Designing a minibinder against a Kribbella transcriptional regulator

The target is a transcriptional regulator with an XRE-family helix-turn-helix domain, from Kribbella.

Target sequence: MIAAPEAEATFALRMRQRRDALGISQKVLARKVSLERGWTEQATIARIETGKRGVSLADAIALAQALSCELGDLLTPVKCQACKDNPPAGYSCQTCGTSSERSTA

Starting binder sequence: GKLRKLTWESLEEMMENPSEDFFEMFEAISKMRNSLEEMSDEEFRENMSRFRELLRKMGFDPDDPELMRLIHEFHMENSEKIEEKYRRNRQ

In silico complex, binder last:
Amino acid sequence: MIAAPEAEATFALRMRQRRDALGISQKVLARKVSLERGWTEQATIARIETGKRGVSLADAIALAQALSCELGDLLTPVKCQACKDNPPAGYSCQTCGTSSERSTA
Amino acid sequence: GKLRKLTWESLEEMMENPSEDFFEMFEAISKMRNSLEEMSDEEFRENMSRFRELLRKMGFDPDDPELMRLIHEFHMENSEKIEEKYRRNRQ
């Protein structure tokens, strides 16, 4: 459905959002992928998240596994540009109405 | 070169009669997995290098992502058994 460059931008956004939701650093994510798939470059996570490096299919699968989610979760198109479907914890987006749910619910 | 076909069953057979390299490889994996945030970059690099060296010594290519995934999954499933065998073997 989305073009390849748009898919890579979406992946980078969703990867960062998922990593932040899990509370893990780029260092820890890189180490998890190193152990699971033999990746050796720690700086690669930052380059992917900032759009300075593309993501191969093999990389995308390894990252989804390390983030304990499905590849498709990382390719979900952005529906609201104001909050990127991820408003801050405890807030609702004023544009789309999406709420950030915390363990208080 | 020499190619070894690694399967889940092969790993189970190796665990039943483990070599010292087998134990040392999984000890390095366990140390890294148990300290993903806390381990220094130098210590992580050293453990990863040792793991990869042992894998090569055992005849496997550590740059093969499918092989690495199999070894990772085996460790996830069997880490307690491997550690228990290691402790008993060192008595």

All structures and binding outcomes here are computer predictions, not measurements.

Step 1. The starting binder serves as the template and receives Leu3Tyr and Arg33Phe. Predicted affinity falls sharply, and the variant cannot be placed reliably on the target. Binder Leu3 is a loop residue with no lasting contact, while Arg33, in helix 2, rests against target Leu35. Phenylalanine might seem a good partner for leucine, but its rigid ring may fit less easily than arginine's flexible chain. Either substitution could be responsible.

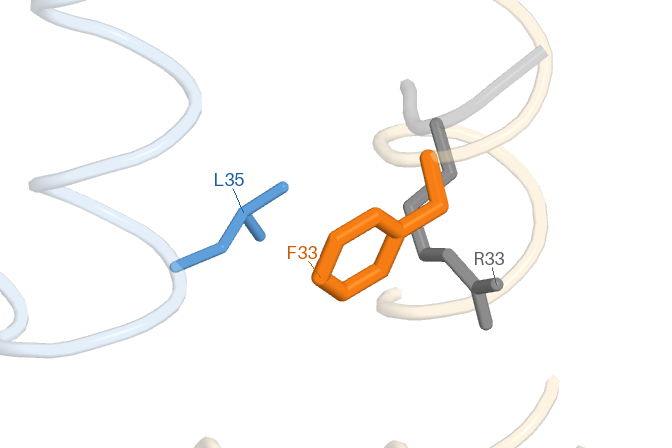
Arg33Phe beside target Leu35, with the old side chain in gray, the new one in orange and the target in blue. Dashes in these pictures mark polar contacts in a single prediction; the text counts only contacts that most of the models share.

Step 2. With Lys31Glu and Leu36Phe, predicted affinity drops steeply, and no dependable complex emerges. Binder Lys31 has no regular partner, but Leu36, in a loop, lies against target Arg31 and Lys32 and hydrogen-bonds to that arginine through its backbone. A ring may crowd this spot, although the charge reversal in helix 2 could also contribute.

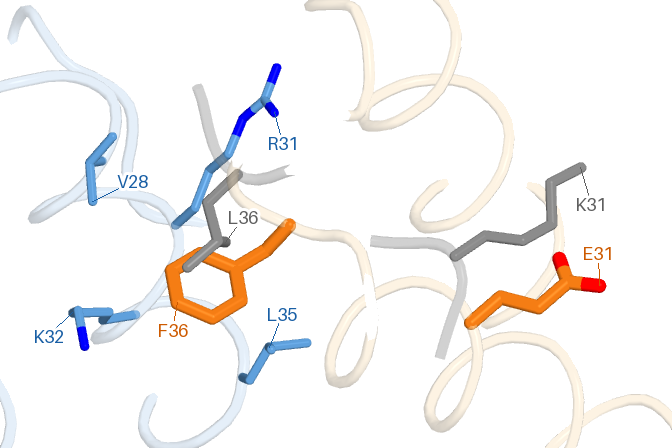
Leu36Phe and Lys31Glu with target Val28, Arg31, Lys32 and Leu35.

Step 3. Leu36Arg and Asp41Trp bring a large fall in predicted affinity, leaving the binder's position uncertain. In the template both residues engage target Arg31, with Asp41 forming a salt bridge from helix 3. The pair removes a negative charge and adds a positive one beside the target's Arg31 and Lys32, plausibly turning attraction into repulsion.

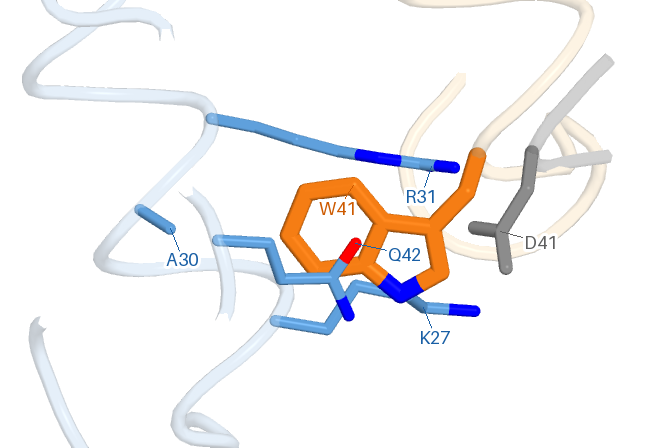
Asp41Trp, overlaid on the template's pose, with target Lys27, Ala30, Arg31 and Gln42.

Step 4. Arg33Phe is paired with Pro62Asn, and predicted affinity falls far below the template's. No trustworthy arrangement shows what becomes of the contact with target Leu35. Binder Pro62 makes no stable contact, though it may stiffen its loop. Two losses sharing Arg33Phe cast suspicion on the phenylalanine without isolating it.

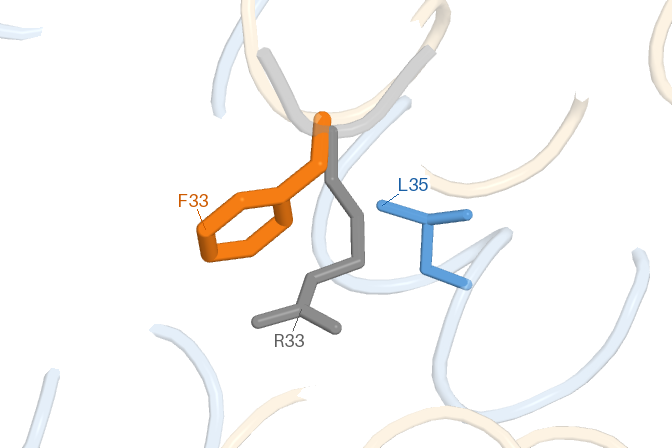
Arg33Phe next to target Leu35.

Step 5. Helix 3 takes Asp41Leu and Phe44Ile. Predicted affinity falls heavily, with no clear binding mode. Leucine cannot replace the aspartate's salt bridge to target Arg31, and isoleucine lacks the broad face that binder Phe44 presents to target Arg31 and Leu35. Weakening both contacts with the arginine at once is a likely cause.

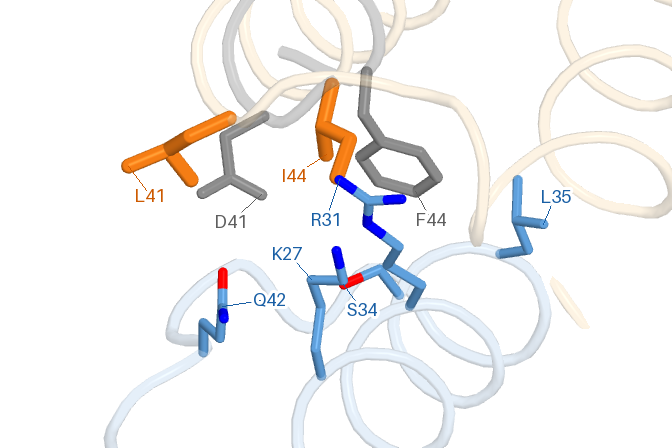
Asp41Leu and Phe44Ile, overlaid on the template's pose, with target Lys27, Arg31, Ser34, Leu35 and Gln42.

Step 6. Leu36Met and Arg69Ile leave predicted affinity about the same. Binder Met36 keeps the backbone hydrogen bond to target Arg31 and touches target Val28, Arg31, Lys32 and Leu35, suggesting that a flexible hydrophobic chain suits this site. In helix 4, Ile69 still meets target Arg37 and no longer sets a positive charge against it. Both changes look helpful, yet they yield no net gain, so the template stays.

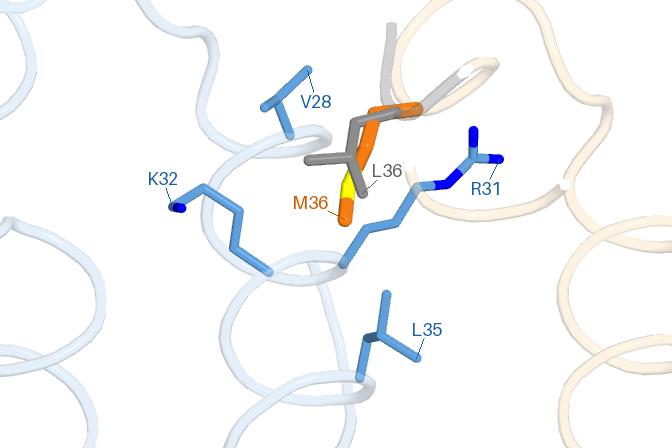
Leu36Met among target Val28, Arg31, Lys32 and Leu35.

Step 7. When Arg33Phe comes with Glu73Arg, predicted affinity falls. Binder Phe33 still contacts target Leu35, but Arg73 loses the glutamate's faint touch on target Gln65. Nearby in helix 4, Met68 and Arg69 both part from target Arg37. The added positive charge may push this helix away from that arginine, though Arg33Phe remains a suspect too.

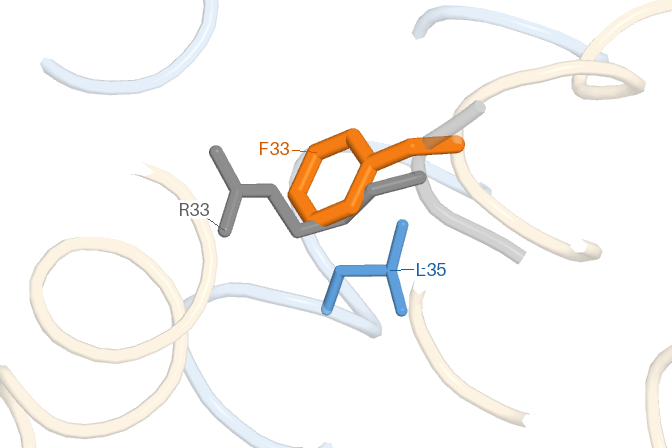
Arg33Phe shown with target Leu35.

Step 8. Glu37Gln and Phe44Trp are introduced, and predicted affinity rises, making this variant the template. Binder Gln37 lies against target Val28 as the glutamate did, and Trp44 keeps the phenylalanine's partners, target Arg31 and Leu35. Binder Met48 loosens its contact with target Ser34. A larger ring, or a neutral residue beside valine, might help, but the contacts do not explain the gain.

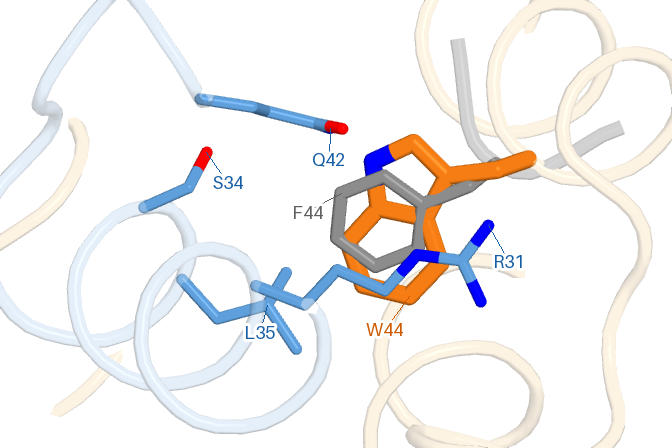
Phe44Trp with target Arg31, Ser34, Leu35 and Gln42.

Step 9. After Leu3Tyr and Met48Tyr, predicted affinity rises, and both are carried forward. Binder position 3 still has no lasting contact. In helix 3, Met48 only grazes target Ser34 and Leu35, whereas Tyr48 presses against target Ser34 and Trp39 and hydrogen-bonds to the backbone of each. Binder Trp44 and Arg45 now reach that tryptophan too. In exchange, binder Ser40 loses its backbone bond to target Arg31, and binder Met68 leaves target Leu35 and Gly38. Tyr48, offering both a ring and a hydroxyl, is the likelier source of the gain, though it is not tested alone.

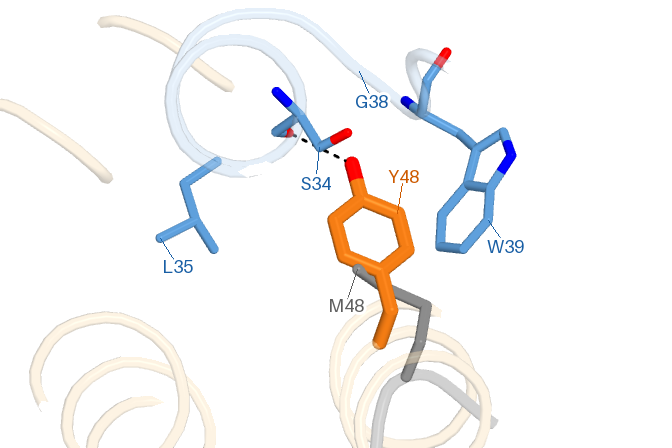
Met48Tyr with target Ser34, Leu35, Gly38 and Trp39.

Step 10. Trp44Phe restores the original ring, alongside Leu67Val in helix 4. Predicted affinity rises, and the template takes both. Binder Phe44 holds target Arg31 and Trp39 but gives up target Leu35, which binder Tyr48 and His72 now touch. Binder Ser40 regains its backbone bond to target Arg31. The smaller ring may fit better once Tyr48 sits a helical turn away. Position 67 has no steady contact before or after, but could act through the binder's fold.

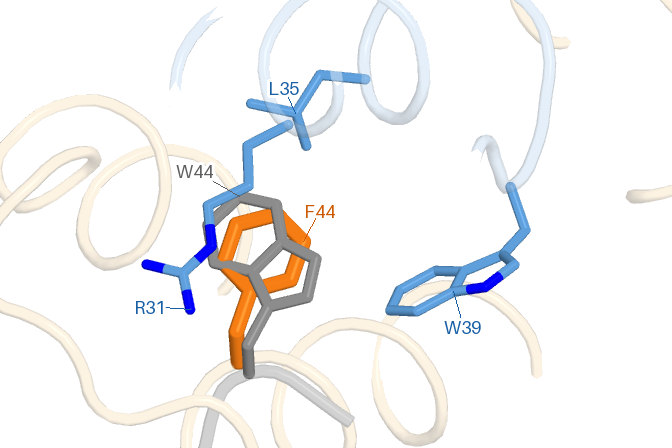
Trp44Phe with target Arg31, Leu35 and Trp39.

Step 11. Asp41Ile and His72Leu send predicted affinity sharply down, and the binder adopts a different pose. In the template, Asp41 pairs with target Arg31, and His72 sits against target Leu35 and Glu36. Now Ile41 meets target Glu6, Ala7, Thr10, Leu75 and Pro77, while Leu72 meets target Leu57 and Ala58. The polar originals probably help specify the site in a way that hydrophobic replacements cannot.

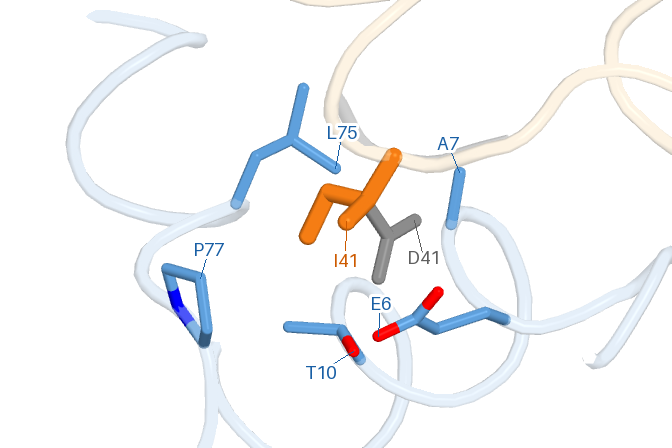
Asp41Ile, with the template overlaid on the new pose, near target Glu6, Ala7, Thr10, Leu75 and Pro77.

Step 12. With Phe44Glu and Tyr48Trp, predicted affinity falls a long way. Binder Glu44 gains a salt bridge to target Arg31 and touches target Lys27, but leaves target Trp39. Binder Trp48 contacts target Ser34, Gly38 and Trp39 without the tyrosine's hydrogen bonds. The pose shifts, and although new backbone bonds form, binder Leu36 loses its hold on target Val28 and Arg31. An extra salt bridge apparently cannot repay this disruption.

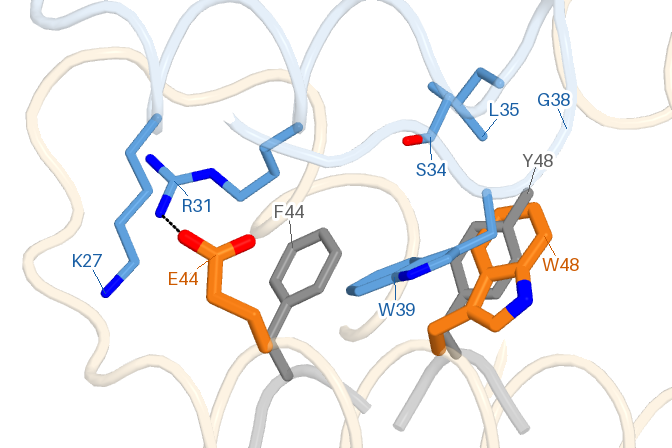
Tyr48Trp and Phe44Glu with target Lys27, Arg31, Ser34, Leu35, Gly38 and Trp39.

Step 13. Gln37Asn and Tyr48Pro produce a steep fall in predicted affinity, with no credible placement. Proline can supply neither the tyrosine's aromatic surface nor its hydrogen bonds to target Ser34 and Trp39, and it may distort helix 3. The shorter asparagine could also reach target Val28 less easily.

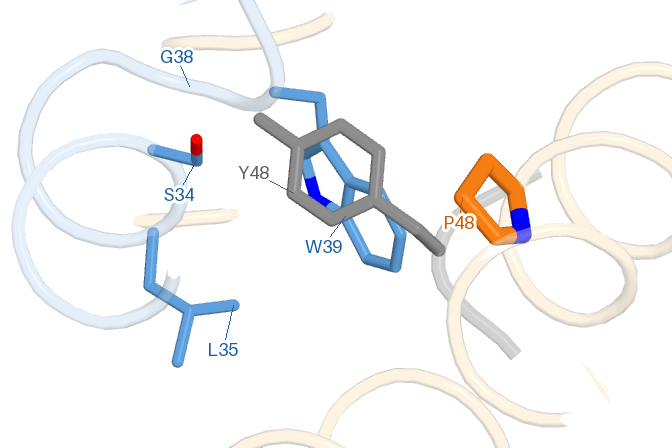
Tyr48Pro with target Ser34, Leu35, Gly38 and Trp39.

Step 14. Next come Met32Trp and Phe44Leu. Predicted affinity falls greatly, and the bound arrangement is unresolved. Binder Met32, in helix 2, leans on target Leu35, where tryptophan may be too bulky. Leucine at position 44 removes the flat ring lying against target Arg31 and Trp39. As in step 5, hydrophobicity alone may not suffice there.

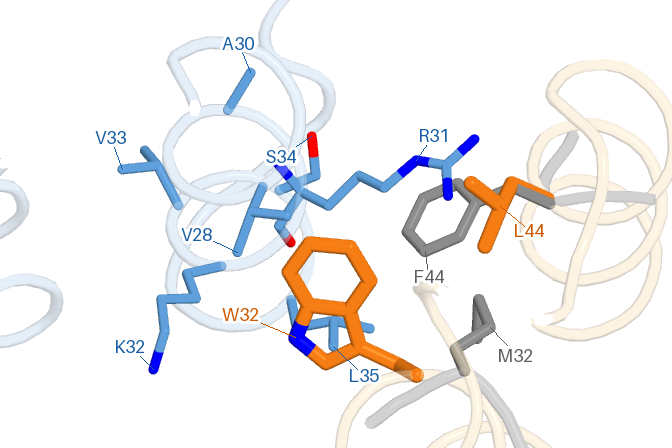
Met32Trp and Phe44Leu, overlaid on the template's pose, with target Val28 and Ala30 through Leu35.

Step 15. Under Gln37Glu and Arg69Ser, predicted affinity holds roughly steady, and the template is retained. Binder Glu37 stays against target Val28 and adds a backbone hydrogen bond with target Lys27, while binder Glu73 gains a hydrogen bond to target Gln65. Binder Ser69, like the arginine, bonds backbone to backbone with target Glu36, which may explain why its side chain matters little.

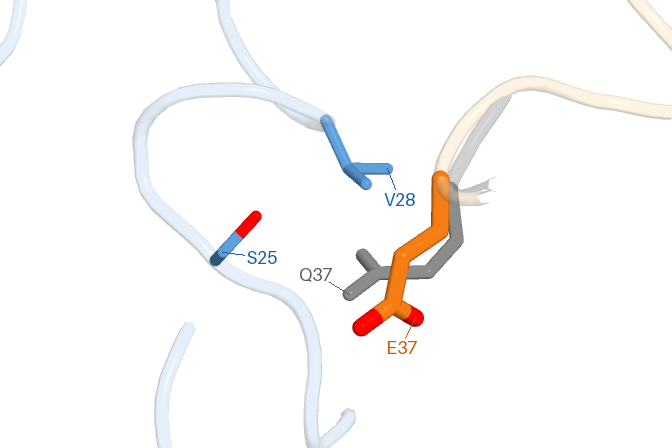
Gln37Glu beside target Ser25 and Val28.

Step 16. Combining Phe44Trp with Tyr48Asp makes predicted affinity plunge. Binder Asp48 keeps none of the tyrosine's contacts, and Trp44 touches only target Arg31. Binder Arg45, Met68 and Arg69 lose their links to target Trp39, Arg37 and Glu36, respectively. Since Trp44 is tolerated in steps 8 and 9, the short, charged aspartate is the more probable cause.

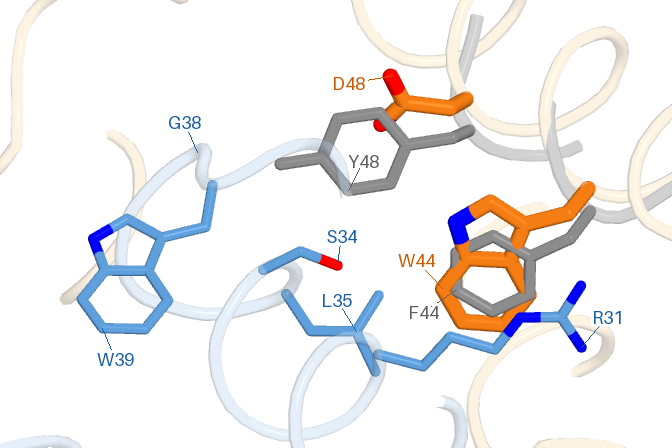
Phe44Trp and Tyr48Asp with target Arg31, Ser34, Leu35, Gly38 and Trp39.

Step 17. Arg33Asp and Glu46Arg leave predicted affinity essentially unchanged, and neither is kept. Binder Asp33 only brushes target Leu35, and position 46 has no regular partner in either form. Binder Arg69 loses its backbone bond to target Glu36, and binder His72 its contact with target Leu35. These contacts, like the long side chain at position 33, appear dispensable here.

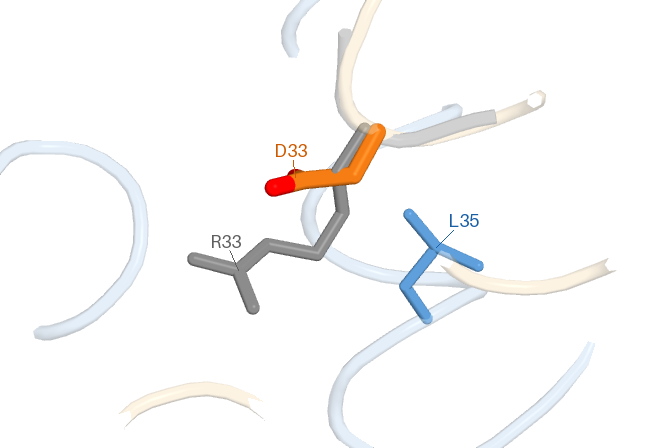
Arg33Asp beside target Leu35.

The best design is the template from step 10, carrying Leu3Tyr, Glu37Gln, Met48Tyr and Leu67Val. Its predicted affinity is far above the starting binder's, and its interface is modelled with confidence.

Final binder sequence: GKYRKLTWESLEEMMENPSEDFFEMFEAISKMRNSLQEMSDEEFRENYSRFRELLRKMGFDPDDPEVMRLIHEFHMENSEKIEEKYRRNRQ

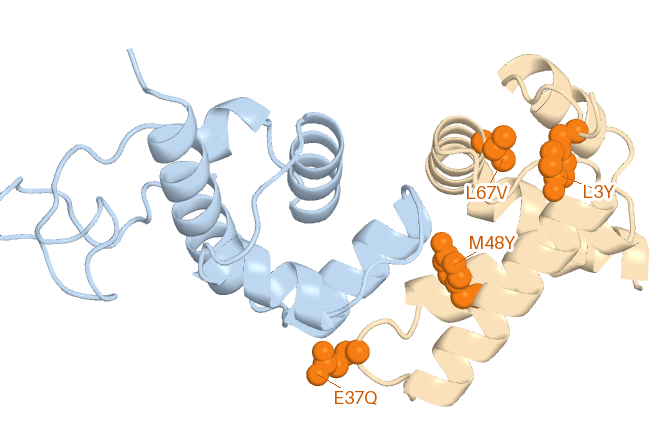
The whole final complex, with the target in pale blue, the binder in pale orange and side chains that differ from the start as orange spheres.

The predictions favor a binder that surrounds target Arg31 and also covers target Ser34, Leu35 and Trp39. Because substitutions come in pairs, the preference at each position is an inference. Binder helix 3 appears to carry much of the interface, with aspartate at 41 for the salt bridge, an aromatic ring at 44, and tyrosine at 48 for packing and hydrogen bonds to the target's backbone. Beside that tyrosine, phenylalanine seems the better ring at 44. In the preceding loop, leucine or methionine suits position 36, and the backbones of binder residues 36, 39 and 40 all bond to target Arg31.

Around this core, the favored design keeps binder Met32 and His72 against target Leu35, and binder Met68 against target Arg37. Binder positions 33, 37 and 69 allow more freedom, accepting aspartate, glutamate, and isoleucine or serine, respectively. The predictions disfavor variants with bulky rings at 32, 33 or 36, arginine at 36, a hydrophobic residue at 41, a nonaromatic residue at 44, or tryptophan, proline or aspartate in place of Tyr48.